Design review of a minibinder against a bacterial polyketide cyclase

The target was a bacterial polyketide cyclase, or possibly one domain of it, with this sequence: MTVNEYVFIDRWRVEGDIKEVADIIEDAMQLPRWWPSTYLDVEELEKGEGDHGIGKLIALHAKGWLPYTLRINFRTVESNYPHGFTMLATGDLEGKGVWKFEQDGSAVNVTYEWTVSANKPIVRAFSFLLKPIFRSNHNWCMKRGLESLKLELARRRAQTPEEAARVPQPPGPLFPYRKRQK

Its site combined a largely hydrophobic surface of loops and helices with a stretch near the C-terminus, where a loop ran into a short strand bearing basic side chains.

The starting binder was a 94-residue miniprotein: GYERYYYRFPSPEARERARRRLLRILDIFESPLEKLYEKLKSKPGGNRRKMREVREQIRNIRRMKRRLATRPDAVDDIVDEDFERLLRRLARFL

Predicted starting complex, target first:
Amino acid sequence: MTVNEYVFIDRWRVEGDIKEVADIIEDAMQLPRWWPSTYLDVEELEKGEGDHGIGKLIALHAKGWLPYTLRINFRTVESNYPHGFTMLATGDLEGKGVWKFEQDGSAVNVTYEWTVSANKPIVRAFSFLLKPIFRSNHNWCMKRGLESLKLELARRRAQTPEEAARVPQPPGPLFPYRKRQK
Amino acid sequence: GYERYYYRFPSPEARERARRRLLRILDIFESPLEKLYEKLKSKPGGNRRKMREVREQIRNIRRMKRRLATRPDAVDDIVDEDFERLLRRLARFL
Repeated sequence: MTVNEYVFIDRWRVEGDIKEVADIIEDAMQLPRWWPSTYLDVEELEKGEGDHGIGKLIALHAKGWLPYTLRINFRTVESNYPHGFTMLATGDLEGKGVWKFEQDGSAVNVTYEWTVSANKPIVRAFSFLLKPIFRSNHNWCMKRGLESLKLELARRRAQTPEEAARVPQPPGPLFPYRKRQK
Repeated sequence: GYERYYYRFPSPEARERARRRLLRILDIFESPLEKLYEKLKSKPGGNRRKMREVREQIRNIRRMKRRLATRPDAVDDIVDEDFERLLRRLARFL
């Protein structure tokens, strides 16, 4: 079977309101604060327009459990707030990310579909020999993302500064990393 | 522009955990590369440049493991530079 793309589908379930979840996940500029295990830094390269920033382009500095980092730009190309949004990725990885949110009683079902082109050099290195490692790296990131989302929800729901301070810090990255400086 | 900085290990214990984790990662990469080398070797008219590169990367992994065994601070260099270099070379020849 020819492999032109990898597709990762992750399903989360968290107690809460769909708008709470959508607001957290859609706000890419806060990723390094609430999901620091994976998103090391963010920069807005182009502003979007409209209520949910269609056309916004952000640069993310990211990593999983492997000791290397990735620089990926994401452009928001579609939004159906609070039910989801779609981003196109370029840079070290190329692909498409689709977030979907569905209220189910007191909980929100979250689906993330990450489609990655097999043609980028880093993906080719993993494609040929090490497919389980690439999947494992993605799964590690998403597990930390779920843990971190639950902590961010708890933090935002805190009614006093003392309650907020009692929420544990989210997990950080496993290995040292660098930001480059021009 | 972007700001350069390092994440430093907060304790000797944290560096030791990263060292052990890195050794496991290197083992995970070594075995499939050894299998690839044998597969390439078994094909008549195979890409000799690719075979040589794969063998060289297996040797690099083994050198990293030896450095980690003899120098606890080797993890800093390997995490910072050497592992990404390994991936870039593999991407070029695979």

Binder Ile25, Phe29, Phe83 and Leu87 covered the surface around target Trp65 to Tyr68 and Phe126, while the binder's first strand lay along target Pro176 to Lys179. All structures and shifts in binding were predicted computationally, and none was confirmed by measurement.

In trial 1, predicted affinity following p.Arg8Pro turned out about the same. Neither residue made steady contact with the target from this binder loop, which apparently tolerated proline's rigid backbone. The starting design remained the best design so far.

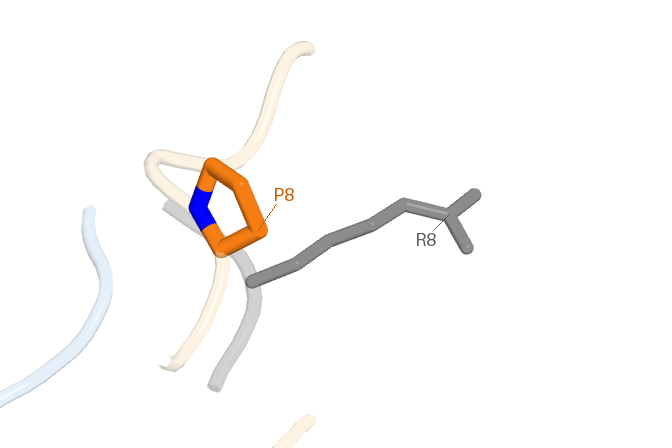
Binder p.Arg8Pro, with the old side chain gray and the new one orange; target residues, blue in close-ups, are too distant to appear here. The close-ups each come from a single predicted structure, whose polar contacts are dashed; the discussion ignores those that don't recur across predictions.

In trial 2, the p.Pro32Ala and p.Glu81Asn changes seemed to do little to predicted binding. In the binder's first helix, Pro32 had rested against target Leu130, whereas alanine only grazed Leu129 and Leu130. Binder loop position 81 had no lasting target contact before or after.

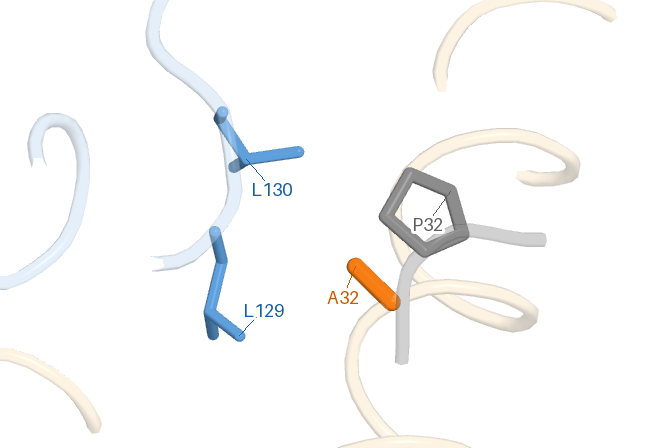
Binder p.Pro32Ala beside target Leu129 and Leu130.

Trial 3, p.Pro32Ala alone, left predicted affinity essentially as it was. This time alanine kept the packing against target Leu130, suggesting that a small nonpolar side chain could stand in for the proline ring.

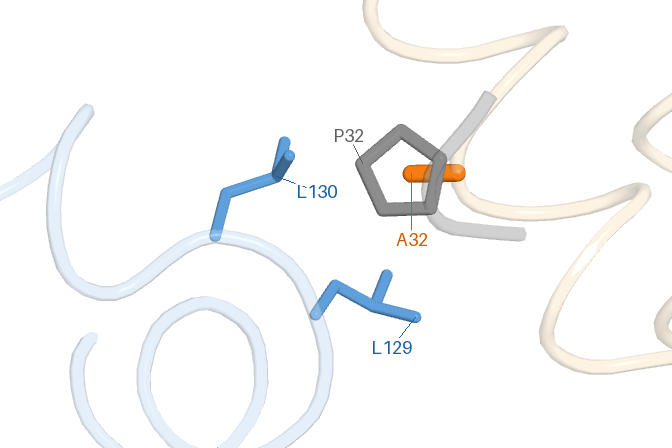
The single binder change p.Pro32Ala, with target Leu129 and Leu130.

The p.Tyr6Asp variant of trial 4 was expected to bind about as well as the best design so far. Tyr6, on the binder's first strand, had only brushed target Arg178. Aspartate was similarly peripheral to target Tyr177 and Arg178, and its negative charge brought no salt bridge.

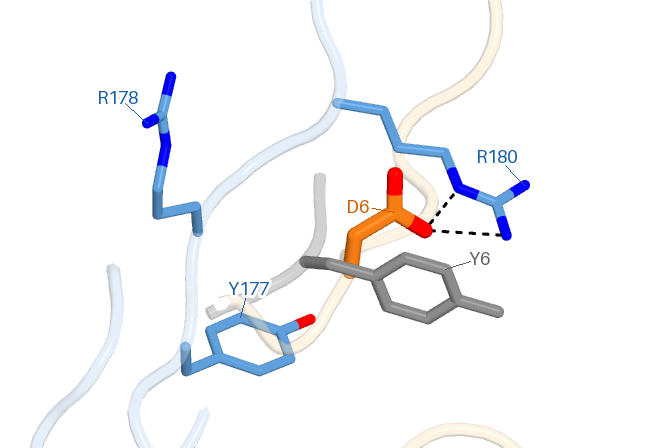
Binder p.Tyr6Asp near target Tyr177, Arg178 and Arg180.

Trial 5 paired p.Phe29His with p.Glu84Lys and seemed to hurt predicted binding badly. From the binder's first helix, Phe29 had nestled among target Leu66, Phe126, Leu130 and Ile133, while Glu84, in its fourth helix, had scarcely reached target Tyr68. The variant could not be placed reliably on the target. Putting polar histidine into that hydrophobic cluster was a plausible cause, but the charge reversal at position 84 may have contributed.

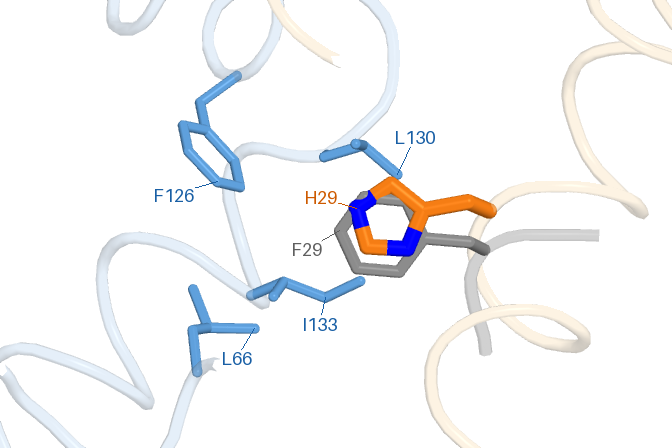
Binder p.Phe29His among target Leu66, Phe126, Leu130 and Ile133.

In trial 6, computed affinity after p.Arg4Tyr and p.Leu87Met came out roughly unchanged. Binder loop residue Arg4 had sat near the like charge of target Arg178, and tyrosine instead leaned on target Lys179. In the binder's fourth helix, Leu87 had met target Tyr68, Ile122 and Phe126, of which methionine kept only Phe126. Relieved repulsion and lost packing may have cancelled, or neither mattered much.

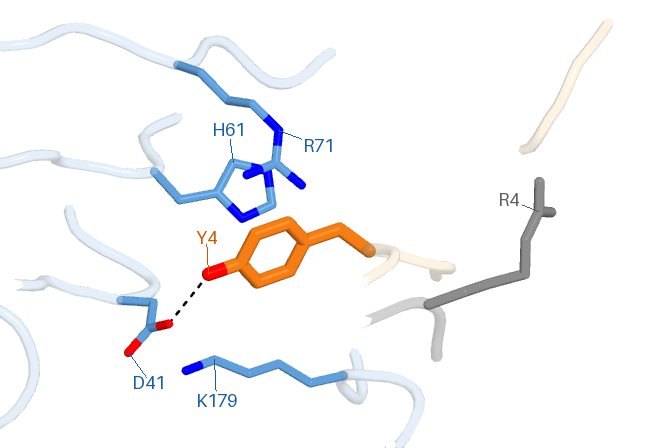
Binder p.Arg4Tyr with target Asp41, His61, Arg71 and Lys179, the old binder overlaid on the new pose.

In trial 7, p.Tyr6Leu and p.Leu94Phe appeared to make little difference to modelled binding. Binder Leu6 formed a backbone hydrogen bond with target Arg178, which tyrosine had only skimmed. At the binder's C-terminus, phenylalanine kept leucine's contact with target Phe128 but lost Leu129.

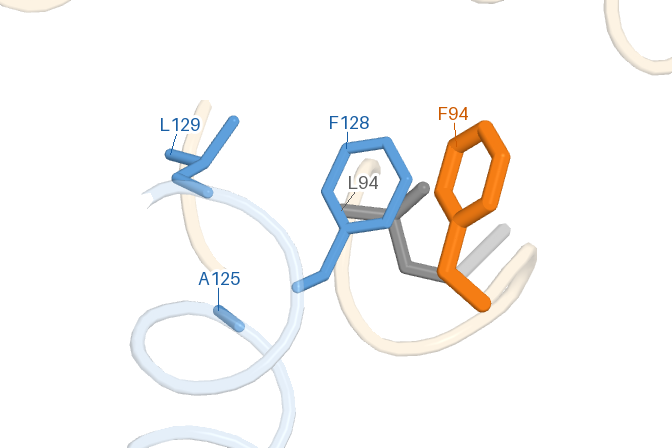
Binder p.Leu94Phe beside target Ala125, Phe128 and Leu129.

Trial 8, p.Tyr5Phe, left predicted affinity about where it stood. Binder strand residue Tyr5 had packed against target Lys179 and shared a backbone hydrogen bond with it, whereas phenylalanine lay against target Pro176 and Tyr177. The hydroxyl seemed dispensable in this setting.

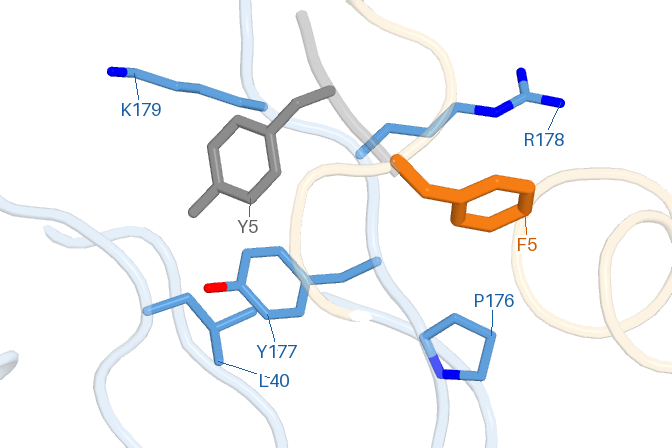
Binder p.Tyr5Phe with target Leu40 and Pro176 to Lys179.

The p.Tyr7Gly variant of trial 9 was predicted to bind much like the best design so far. Removing the ring from the binder's strand reduced its packing on target Pro176 to a glancing contact, and the binder shifted. Its first helix lost contacts with target Leu129, Leu130 and Ile133, while binder Arg88 gained a salt bridge to target Asp92, perhaps in compensation.

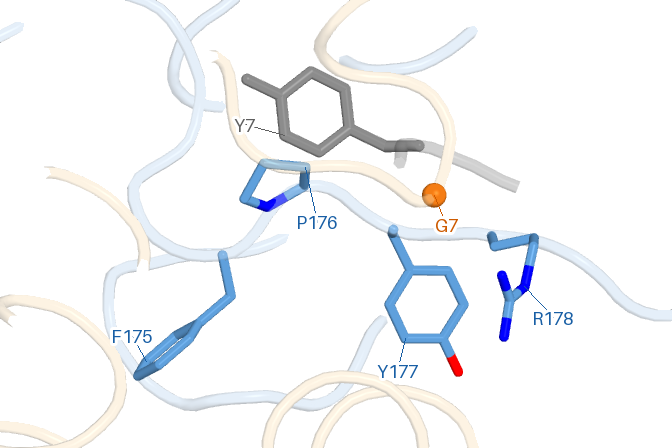
Binder p.Tyr7Gly alongside target Phe175 to Arg178.

Trial 10, p.Phe83Ile, looked very damaging to predicted binding. Phe83, in the binder's fourth helix, had covered target Leu66, Pro67 and Tyr68, and with isoleucine no dependable binding arrangement emerged. Since both side chains are hydrophobic, this target loop probably needed the reach and flat face of the ring.

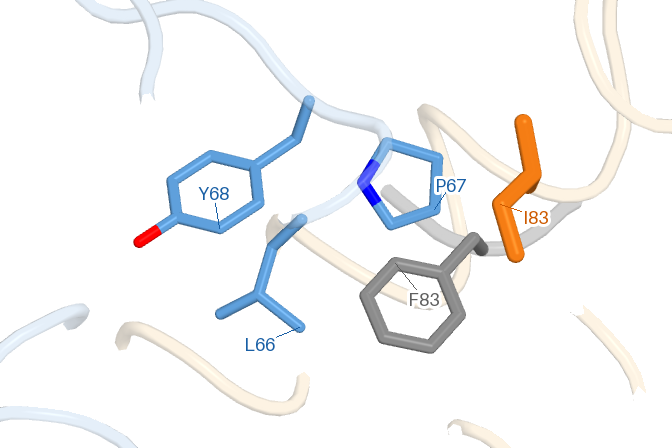
Binder p.Phe83Ile with target Leu66, Pro67 and Tyr68, the variant overlaid on the earlier pose.

In trial 11, predicted affinity following p.Glu3Arg and p.Asp80Arg proved much the same. Binder loop position 3 stayed at the fringe of target Lys179 to Gln181. Asp80, in the binder's third helix, had formed a salt bridge with target Arg178, and arginine there found no steady partner, so the bridge appeared inessential. No change had yet been carried forward.

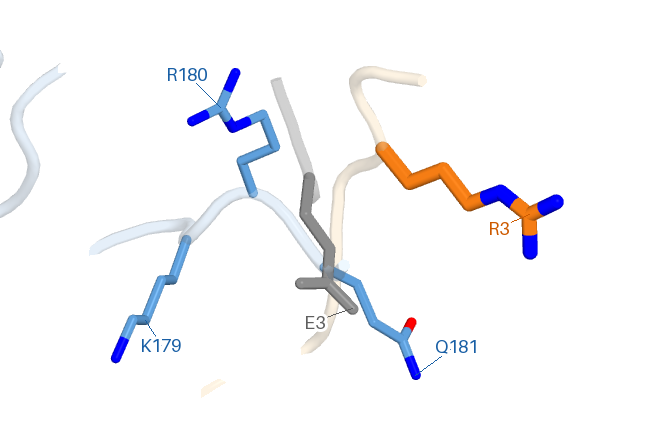
Binder p.Glu3Arg near target Lys179, Arg180 and Gln181.

In trial 12, the p.Glu3Ala and p.Leu87Val changes were predicted to help binding. Alanine gave up the glutamate's faint contacts with target Lys179 to Gln181, and valine kept target Tyr68 and Phe126 while releasing Ile122. Binder Glu84 gained a hydrogen bond to the backbone of target Thr69, binder Tyr7 reached target Pro173, and the binder's first helix rearranged and shed some packing. The shorter valine may have let the fourth helix settle against the target loop, though neither change was tried alone. Both were carried forward.

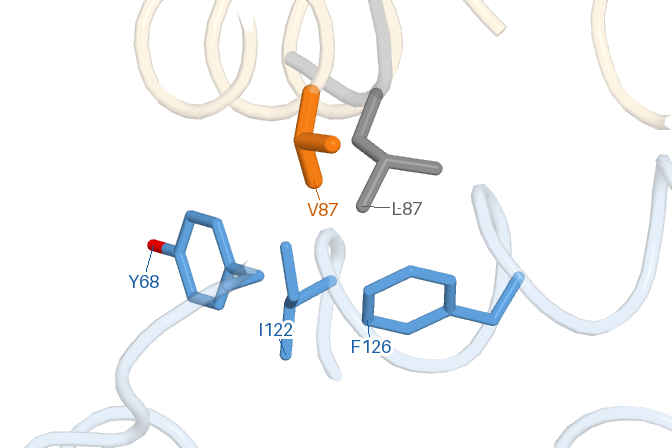
Binder p.Leu87Val with target Tyr68, Ile122 and Phe126.

Trial 13, p.Tyr7Val, greatly improved predicted affinity over that design. Binder Tyr7 had by then been lying against target Pro173, Pro176 and Tyr177, with a backbone hydrogen bond to Tyr177. Valine retained only the packing on Pro176 and Tyr177, but nearby binder Tyr5 gained packing on target His61 and Thr69 and a hydrogen bond to His61. Valine is compact and favors strands, so it may have seated this segment in a way that neither bulky tyrosine nor flexible glycine did, although glycine was tried in an earlier background. The change was kept.

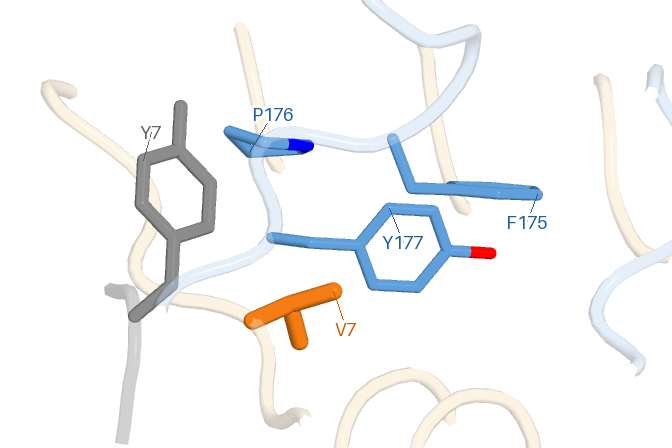
Binder p.Tyr7Val with target Phe175, Pro176 and Tyr177, the old binder overlaid on the new pose.

The trial 14 variant, carrying p.Arg8Pro and p.Arg21Ala, was expected to bind far less tightly than the best design so far. In that design, binder Arg8 shared a backbone hydrogen bond with target Pro176, and Arg21, in the binder's first helix, lay against target Leu174 and hydrogen-bonded to its backbone. Proline made no steady contact, and alanine hardly reached target Leu174 and Phe175. The binder moved, and its Tyr5 lost the packing on target Leu40 and the hydrogen bond to His61. Proline, which lacks a backbone NH, had been tolerated when position 8 was free of the target, but may have been costly once it was engaged. Its effect could not be separated from the loss of Arg21.

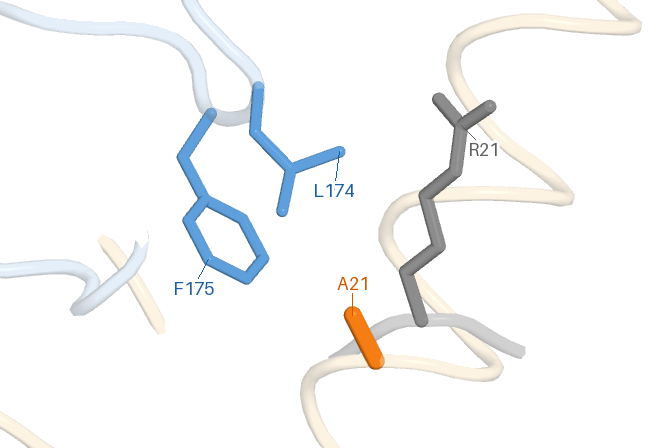
Binder p.Arg21Ala beside target Leu174 and Phe175.

Trial 15 combined p.Ile25Gln with p.Ala91Gly and seemed to harm predicted binding severely. Ile25, in the binder's first helix, had fitted against target Trp65, Pro67 and Phe175, and Ala91, in its fourth, against target Pro121. The variant's position on the target was too uncertain to assign contacts. A polar amide among nonpolar rings, a helix loosened by glycine, or both could explain the result.

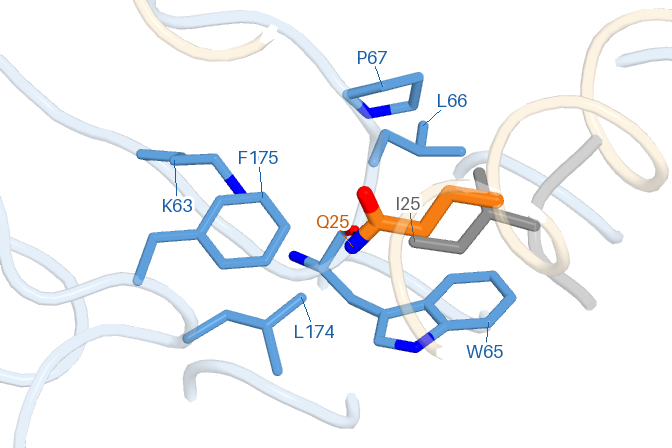
Binder p.Ile25Gln among target residues including Trp65, Leu66, Pro67 and Phe175.

In trial 16, modelled affinity following p.Arg4Asn turned out essentially unchanged. Asparagine preserved the binder loop's backbone hydrogen bond with target Arg180, and added packing on target His61 and a hydrogen bond to Arg71. The contacts did not explain why these additions brought no benefit, and the change was not kept.

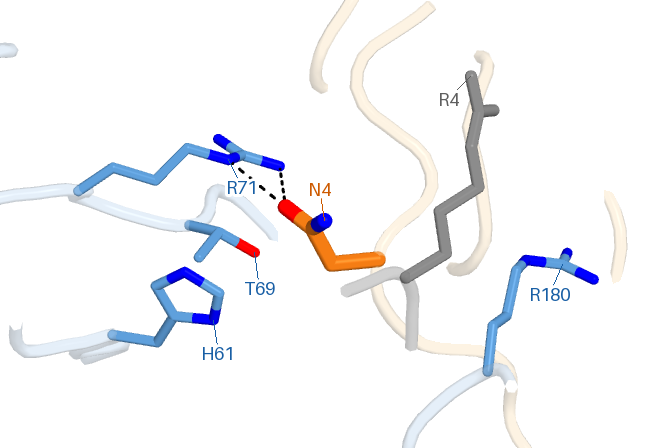
Binder p.Arg4Asn with target His61, Thr69, Arg71 and Arg180.

The best design overall came from trial 13 and carried p.Glu3Ala, p.Tyr7Val and p.Leu87Val. It was predicted to bind far better than the starting design, with a confidently modelled interface.

Its sequence was: GYARYYVRFPSPEARERARRRLLRILDIFESPLEKLYEKLKSKPGGNRRKMREVREQIRNIRRMKRRLATRPDAVDDIVDEDFERLVRRLARFL

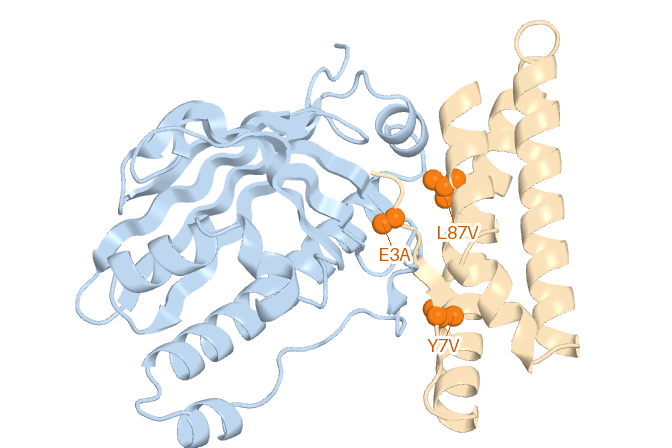
The whole final complex, with the target pale blue, the binder pale orange and the side chains changed from the start as orange spheres.

The predictions favored a binder whose helices covered the target's hydrophobic surface with well-fitted nonpolar side chains. The clearest case was aromatic binder Phe83 over target Leu66 and Pro67, where even isoleucine fared far worse. Binder Phe29 against target Leu66, Phe126, Leu130 and Ile133, and binder Ile25 against target Trp65, Pro67 and Phe175, also appeared central. Polar replacements there looked best avoided, although that evidence came from paired changes. The same caution applied to the case for keeping binder Arg21 on target Leu174, binder Glu84 by target Thr69 and Arg71, and binder Ala91 on target Pro121, and to the benefit of binder Val87 together with Ala3.

Along target Pro176 to Arg180, the predictions favored backbone pairing through binder positions 4, 6 and 8, with a compact valine at position 7 and binder Tyr5 reaching target His61. Proline at binder position 8 looked risky once that pairing had formed. The side chains tried at binder positions 4, 6, 32, 80, 81 and 94 made little difference, suggesting that hydrophobic fit and a well-seated strand mattered more than matching the charges of the target's basic tail.